Biochemist: The target is a CHRD domain-containing protein from a Deltaproteobacteria bacterium, possibly just one domain of it: MARPWLGFLFALAACGDDAATATPDAAQPIPDAPAGLSTTCDGACKTTSITAAMAMTRTLDHGIYGVNRTPAGTLHIEVHKGGAAGCPTMTSPTPDYSLVLGAMPIPTSTAKSSSAGNLLDFKGDLLGGPLGKMATTVMLTPVAYKDGDFIALDIDLAFSPGTATGHIHAVHCASLDDP

The starting design is a 63-residue minibinder: MKREKKRRQGKHIIKVILRRILKYFKENGLDIEDYEEQLLEYFSEMEEKYGEENLFKEFKSLA

Backbone model:
């Protein structure tokens, strides 16, 4: 029942001298150079904290994501204040605030990327009138990703009335996968 | 091709946003007509950026 979990743990721990890797042979002999994005996220990495600084300042603290089919190879990410404690259902309360990042490319490195960005003010005390605003700039910096599990990233979004900045740890919700 | 991909991204994010707003209205017993100007302002921004039209009409049809 925990068999696949045990096997993959020891592969990473054994990369000491790489024993096998000769220096400048024909192969890629860089045993300590990671080829991609981290698949683990611990400590502060697992804490969602987005500061939305508009007419007022609010913190969004619950991140979730799904995998888009259209366009393929992208993620749909939401961060909320209020609402569901886990994955939303039809009976979950509506959040006070929601940040929606549409179509972030599935990251393979820490290279910065972008997406669509929208901030929704259901409580009516953040944006100064409109129910939502679109970001004018969206900068996303991947931190870690594990398919079917989580994505962690830092964000820096600009809006005409302000900014949304901070760290997201978004867990996978199958209900957010784009059918 | 680039413009078609951006429009498909925009349609997906717009659909999510319309559903979130609609859920809020239903749960709180709000009348969409009372928020028409606020919604039109927001939807106009999306229409311009993503090349969409009549989002307010589409929103009302989902209700």

Where do they meet?

Structural biologist: Two binder helices lie across the target's strands and neighbouring loops. The first runs from the target's Pro71 past His76 and Glu78 to Thr94 and Phe122, while the second covers its Asn118, Leu120 and the stretch from Leu131 to Met134. All structures and outcomes here are computed, not measured. Each trial is compared with the template, meaning the best design so far.

Biochemist: Suppose I'm deciding whether to order K23L. Does it bind better or worse than the starting design?

Structural biologist: Worse; predicted binding drops. The binder's Lys23, in the first helix, grazes the target's Thr89, Met90, Ser92 and Thr94, whereas leucine only brushes Thr94. Binder Ile13 picks up target Gly102, but a long, polar side chain probably suits this largely polar loop better. Lysine stays.

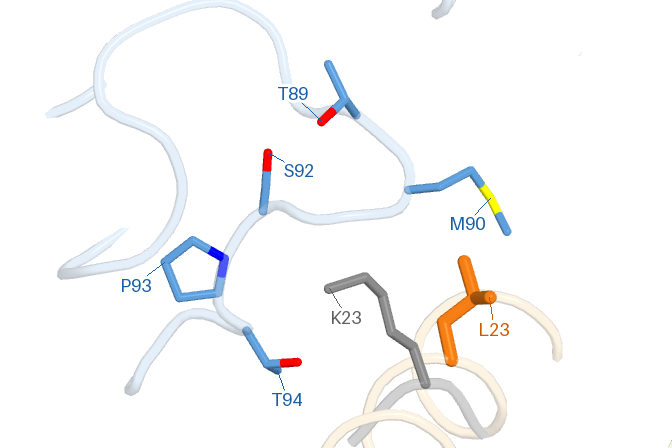
K23L beside target Met90, Ser92 and Thr94, with the old side chain gray, the new one orange and the target's residues blue. Each close-up shows one of several predicted models, with close polar atoms joined by dashes; the text goes by what most predictions agree on, which may be fewer bonds.

Biochemist: How would you describe the impact of R20G?

Structural biologist: Negative, most likely. Arg20, on the binder's first helix, forms a salt bridge with the target's Glu78. Glycine loses that and offers nothing in exchange, and its flexibility may also loosen the helix. The template is unchanged.

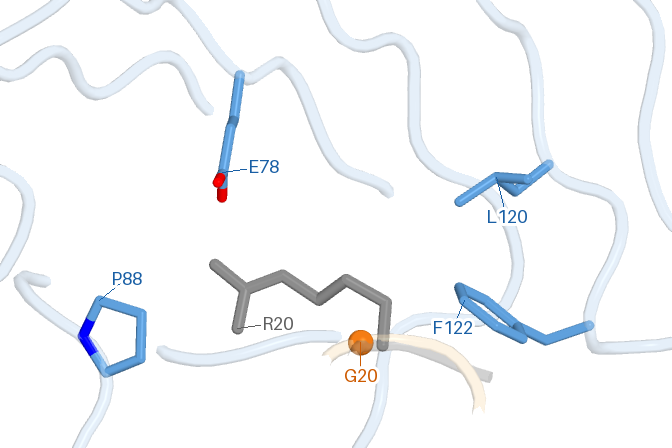
R20G with target Glu78, Leu120 and Phe122.

Biochemist: Is the interaction likely to be reinforced by K49Y?

Structural biologist: Yes, likely reinforced, and greatly. Both side chains rest against the target's Met134 from the second helix, and binder Leu39 actually loses target Leu131, so the contacts alone don't explain the gain. An aromatic ring plausibly suits methionine better than a charged lysine does. K49Y enters the template.

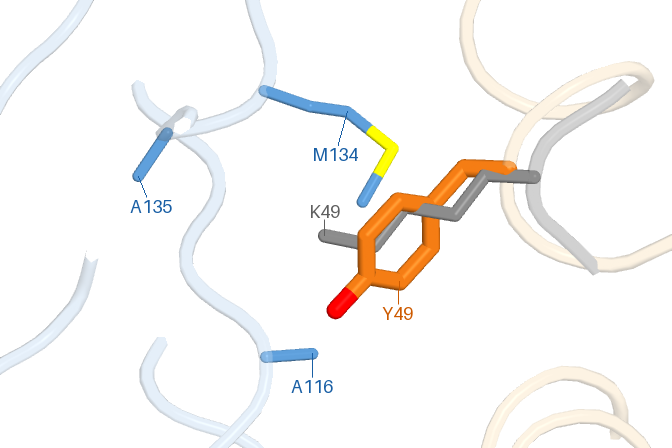
K49Y with target Ala116, Met134 and Ala135.

Biochemist: Would I13T bind better or worse than that template?

Structural biologist: Better, by prediction. The binder's Ile13 leans on the target's Val100. Threonine meets Gly102 instead, and binder Ile17 now reaches Val100. The smaller side chain may let the first helix settle more comfortably against the strands. I13T is carried forward.

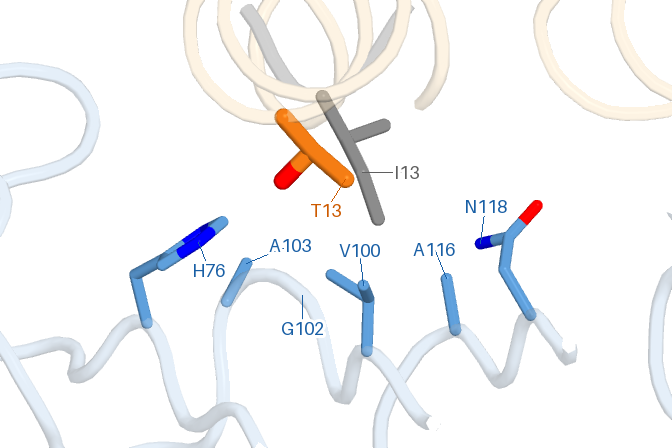
I13T with target His76, Val100 and Gly102.

Biochemist: What is the impact of R8Y, Y24F, Q38A and Y49A together?

Structural biologist: Negligible, most likely, although the binder shifts position. Its Tyr8 lies against target Ser115 and Ala116, where arginine skimmed Thr70 and Pro71. Binder Phe24 keeps target Thr94 and Phe122 but lacks tyrosine's hydrogen bond to the Phe122 backbone. Binder Ala38 gives up a faint touch on the target's Pro130 loop, and Ala49 keeps target Met134 while losing Ala116.

Elsewhere, the binder's His12 and Thr13 gain target His76, while its Glu27 and Glu41 lose contacts. Gains may be masking losses, or shedding Lys49 may have mattered as much as adding the ring. None of these mutations is kept.

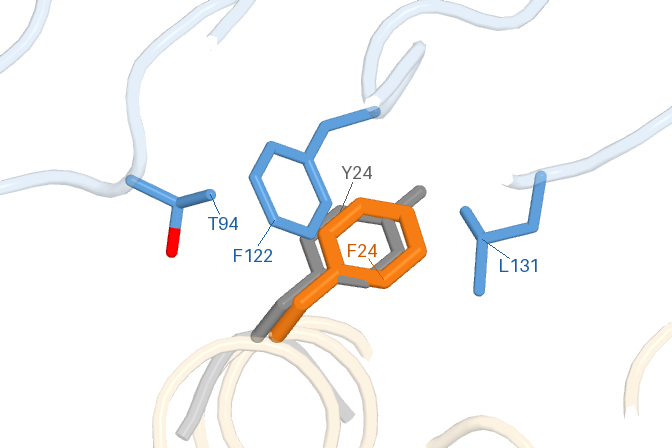
Y24F with target Thr94, Phe122 and Leu131.

Biochemist: Are K15M and E45D likely to strengthen the interaction?

Structural biologist: No, it's likely left as is. Binder position 15 has no lasting contact either way. Glu45, on the second helix, makes a salt bridge with target Lys133 and a hydrogen bond to the Met134 backbone, while the shorter aspartate merely rests against Met134. Binder Tyr50 also loses target Ala116. New contacts from binder His12 and Thr13 to target His76 may compensate. The template stands.

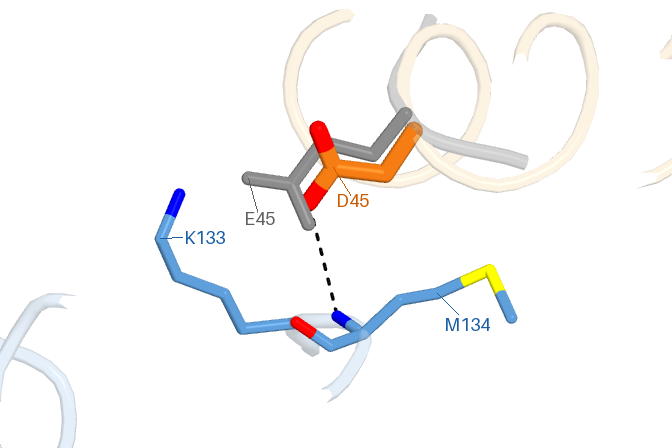
E45D with target Lys133 and Met134.

Biochemist: Should I expect better or worse binding from R20K, Y24F, Y42Q and E45Q?

Structural biologist: Far worse, and the prediction can't place the binder reliably. In the template, its Tyr42 hydrogen-bonds to target Asn118 and nestles against Leu120, Gly132 and Lys133. Glutamine has no ring to fill that space. The other mutations alter the binder's salt bridges to Glu78 and Lys133 and remove its hydroxyl near Phe122, so no single one can be blamed. All are dropped.

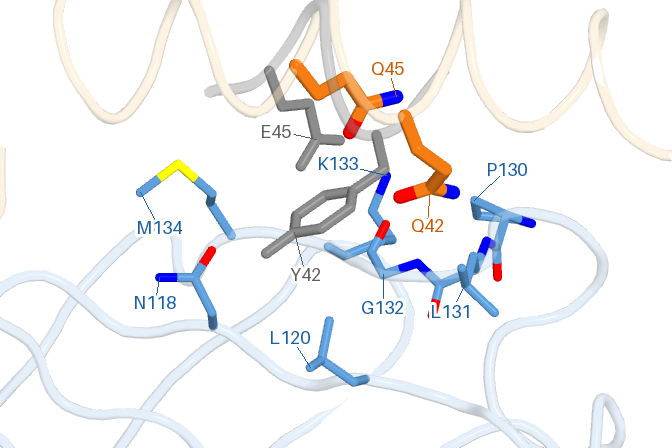
Y42Q and E45Q, with the variant laid onto the template's pose, near target Asn118, Leu120, Lys133 and Met134.

Biochemist: How would you describe the effect of Q9E with Y42K?

Structural biologist: Strongly negative, most likely, and no dependable binding arrangement emerges. The binder's Gln9 lies against target Pro71 in the template, and glutamate is similar in size. Lysine at 42 is the more drastic change, putting a positive charge by target Leu120 and Lys133 where a ring was. I suspect it more, though this pair can't separate them. The template holds.

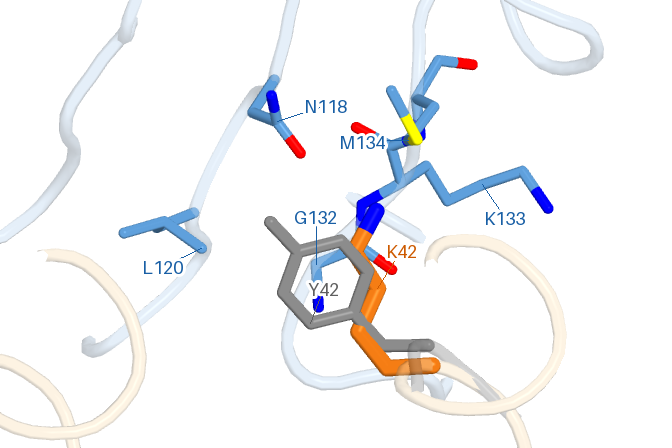
Y42K, with the variant laid onto the template's pose, near target Asn118, Leu120 and Lys133.

Biochemist: Is the interaction likely to be reinforced by K6R and Q9E?

Structural biologist: Yes, likely reinforced. Binder position 6 stays clear of the target, while Glu9 keeps target Pro71 and adds Ala103. Binder His12 gains target His76, and Lys23 loses Met90. The start of the first helix may be better seated, but the credit belongs to the pair, and both join the template. This also points to Y42K as the trouble in the previous trial.

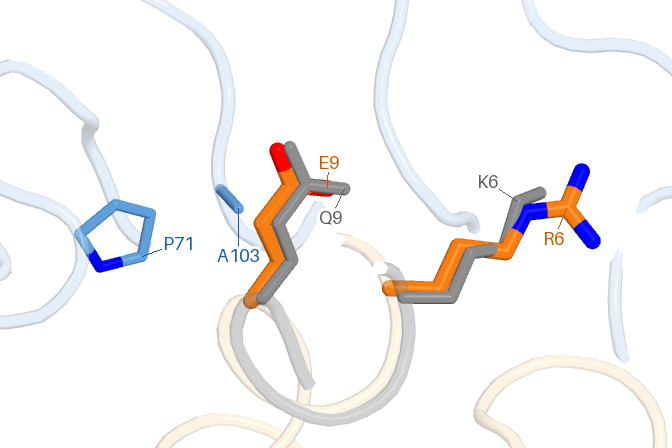
Q9E and K6R, with target Pro71 and Ala103.

Biochemist: Would a variant with R8I and Y42R bind better or worse?

Structural biologist: Far worse in the prediction, which finds no convincing placement. The binder's Arg8 touches target Thr70 at the edge of the site, and it was replaced earlier in a variant that held its ground. The likelier cause is losing Tyr42, since arginine brings a charge near target Lys133 and probably can't mimic the ring's fit against Leu120 and Gly132. Neither is adopted.

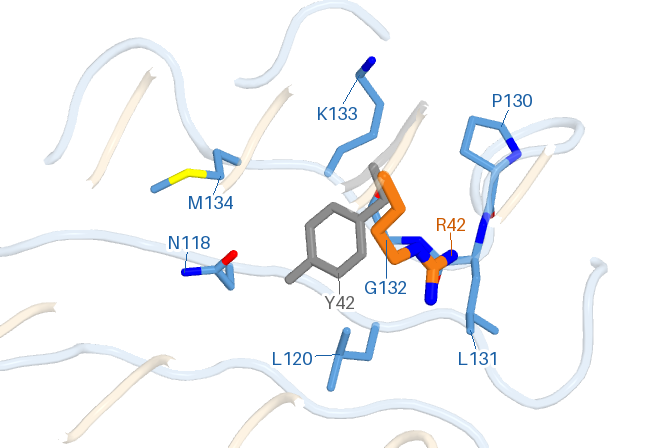
Y42R, with the variant laid onto the template's pose, near target Asn118, Leu120, Gly132 and Lys133.

Biochemist: What impact do E9A, T13V, E27R and Y42Q have?

Structural biologist: A heavily negative one, most likely. The binder moves, and its positions 9, 13 and 42 all lose their target partners. Its Glu27 had hydrogen-bonded to target Thr94, whereas arginine only grazes Ser175. Binder Ile17 and Glu45 also let go of target Leu120, Lys133 and Met134. That fits an anchoring role for Tyr42, though the mutations share the blame. The template stays.

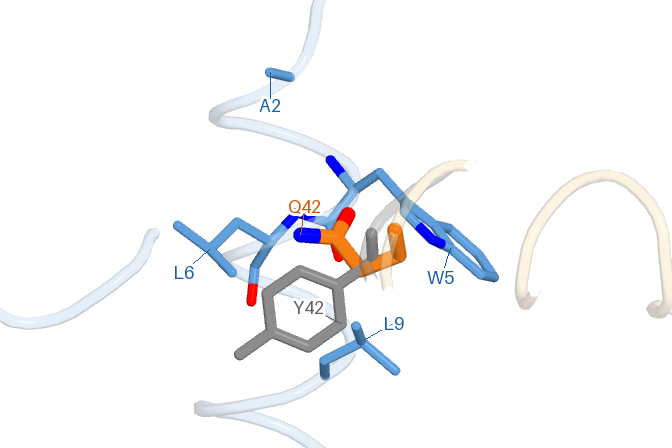
Y42Q, with the old binder laid onto the new pose, near target Ala2, Trp5, Leu6 and Leu9.

Biochemist: Are K2T, H12K, Y24F and F25L likely to reinforce the interaction?

Structural biologist: Yes, that's the prediction. Like histidine, the binder's Lys12 contacts target His76 and Asp178 and hydrogen-bonds to the Leu176 backbone. It adds a hydrogen bond to Asn68 and a salt bridge with Asp178, as suits a long, positive side chain.

Binder Phe24 trades its hydrogen bond to target Phe122 for nonpolar contact with Leu131, which Phe25 used to brush. Binder Thr2 and Leu25 have no persistent contacts, and Glu27 loses its bond to the target's Thr94 backbone. Lys12 is an appealing explanation, but it isn't tested alone. All four are carried forward.

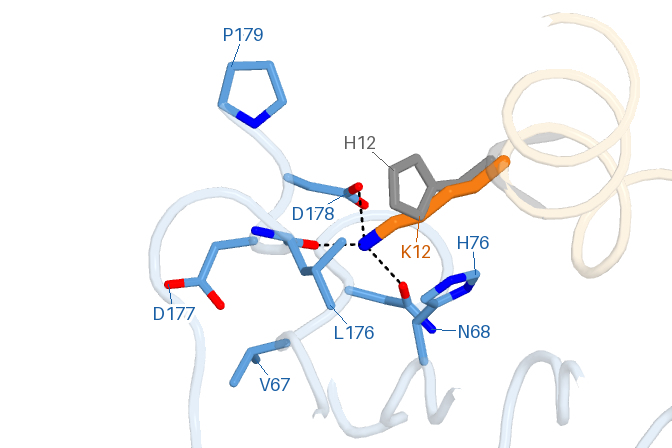
H12K with target Asn68, His76, Leu176 and Asp178.

Biochemist: If I order Q38M, do I get better or worse binding?

Structural biologist: Neither, it's predicted to be about the same. Gln38, on the binder's second helix, hydrogen-bonds to the backbone of target Leu131. Methionine lies against Pro130 and Leu131 instead, and binder Arg8 gains target Thr70. It looks like an even exchange of polar for nonpolar contact, and glutamine remains.

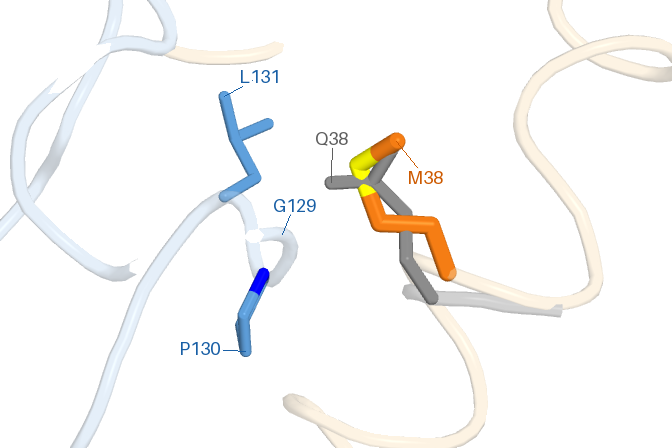
Q38M with target Gly129, Pro130 and Leu131.

Biochemist: How would you describe the impact of M46W and Y50H?

Structural biologist: Very negative, most likely. The binder's Trp46 keeps methionine's contact with target Met134 and adds a hydrogen bond to Asn118. But Tyr50 had covered target Ala116 and Met134 and bonded to Asn118 itself, while histidine hardly reaches Met134.

Binder Glu9, Lys12 and Tyr49 lose contacts too, though Thr13 and Ile17 gain some. Tryptophan may crowd the patch, histidine may underfill it, or both. Neither is kept.

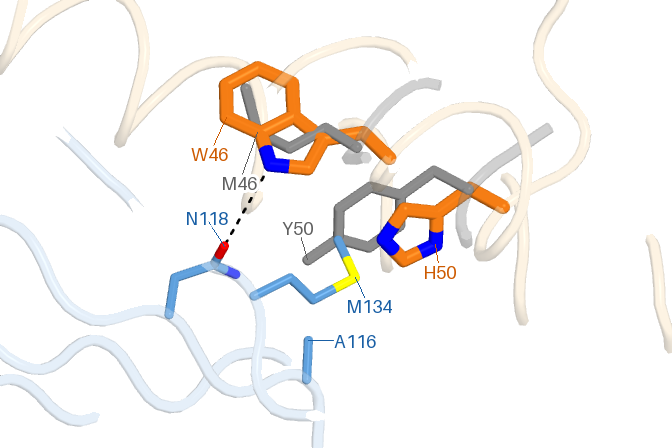
M46W and Y50H with target Ala116, Asn118 and Met134.

Biochemist: Is T13P likely to strengthen the interaction?

Structural biologist: No, likely left as is. In this template the binder's Thr13 only skims target His76, Val100, Gly102 and Asn118, and proline skims all but Asn118. Binder Tyr35 replaces Ile21 against target Leu131, and Tyr50 loses its bond to Asn118. Proline usually strains a helix, but its compactness may suit this spot. Threonine stays.

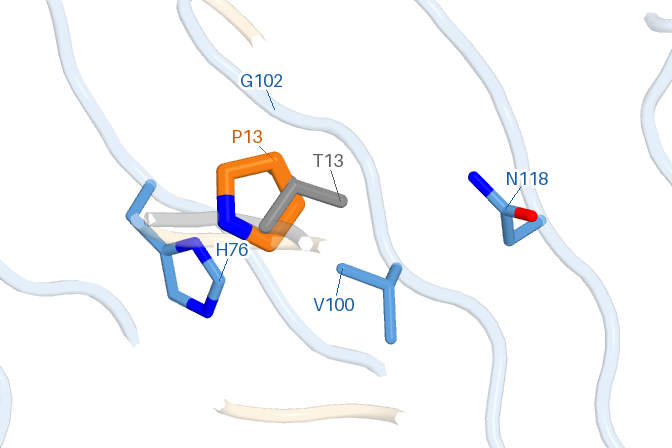
T13P with target His76, Val100, Gly102 and Asn118.

Biochemist: Would I17Y, R20P, E27K and L39N together bind better or worse?

Structural biologist: Far worse, by prediction, with no trustworthy pose. The binder's Ile17 fits against target Asn118 and Leu120, where tyrosine may be too bulky. Proline removes the salt bridge to target Glu78 and may kink the helix. Lysine replaces the glutamate bonded to target Thr94, and asparagine replaces a leucine near target Leu131. Any of these could contribute, and all are discarded.

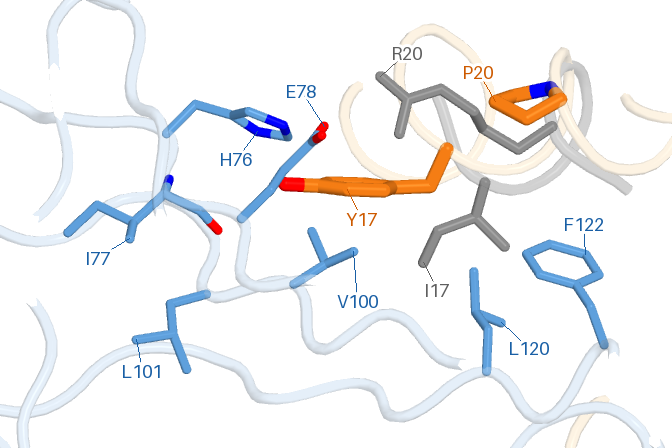
I17Y and R20P, with the variant laid onto the template's pose, near target Glu78, Val100, Leu120 and Phe122.

Biochemist: And the impact of R20I?

Structural biologist: Negligible, most likely. The salt bridge to target Glu78 goes, but isoleucine settles against Pro95 and Phe122. Binder Ile21 also gains Phe122, and Glu27 regains its bond to the target's Thr94 backbone. So nonpolar contact can apparently substitute for the charge pair, whereas glycine supplied neither. The template keeps arginine.

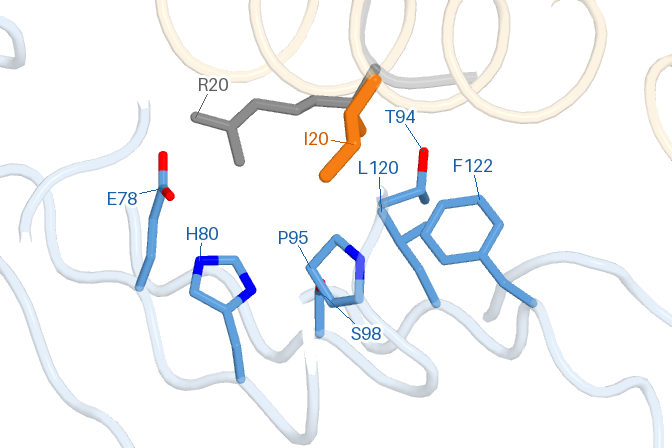
R20I with target Glu78, Pro95 and Phe122.

Biochemist: Which design comes out best overall?

Structural biologist: The one carrying K2T, K6R, Q9E, H12K, I13T, Y24F, F25L and K49Y. It is predicted to bind far better than the start, with a confidently modelled interface: MTREKRRREGKKTIKVILRRILKFLKENGLDIEDYEEQLLEYFSEMEEYYGEENLFKEFKSLA

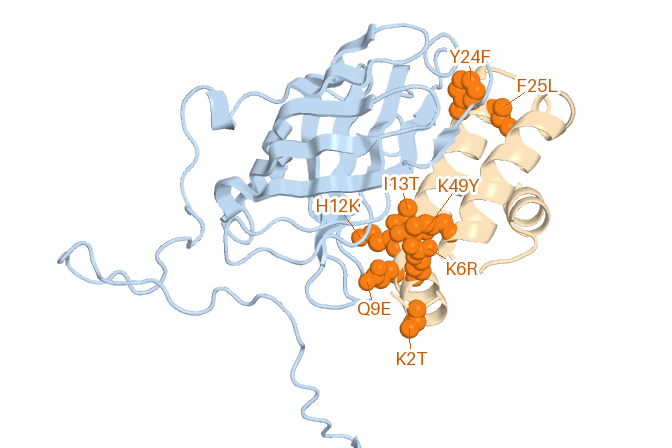
The whole final complex, with the target pale blue, the binder pale orange and side chains that differ from the start as orange spheres.

Biochemist: So what does this target want from a binder?

Structural biologist: On the binder's second helix, the predictions favor Tyr42 against target Asn118, Leu120 and Gly132. Every variant replacing it fares far worse, though each carries other mutations. They also favor Met46, Tyr49 and Tyr50 around target Met134, with tyrosine over lysine at 49 giving the largest gain from a single mutation.

On the first helix, they favor a compact residue at binder position 13, and at 20 either arginine for target Glu78 or isoleucine for Pro95 and Phe122. The best design also sets Ile17 against target Leu120, Glu9 by Pro71, Lys12 by Asp178 and Phe24 against Phe122 and Leu131, although the last three arrive with other mutations. Binder positions 38 and 45 appear more forgiving.

The predictions argue against glutamine or a positive charge at binder position 42, glycine at 20, leucine at 23, and tryptophan at 46 combined with histidine at 50.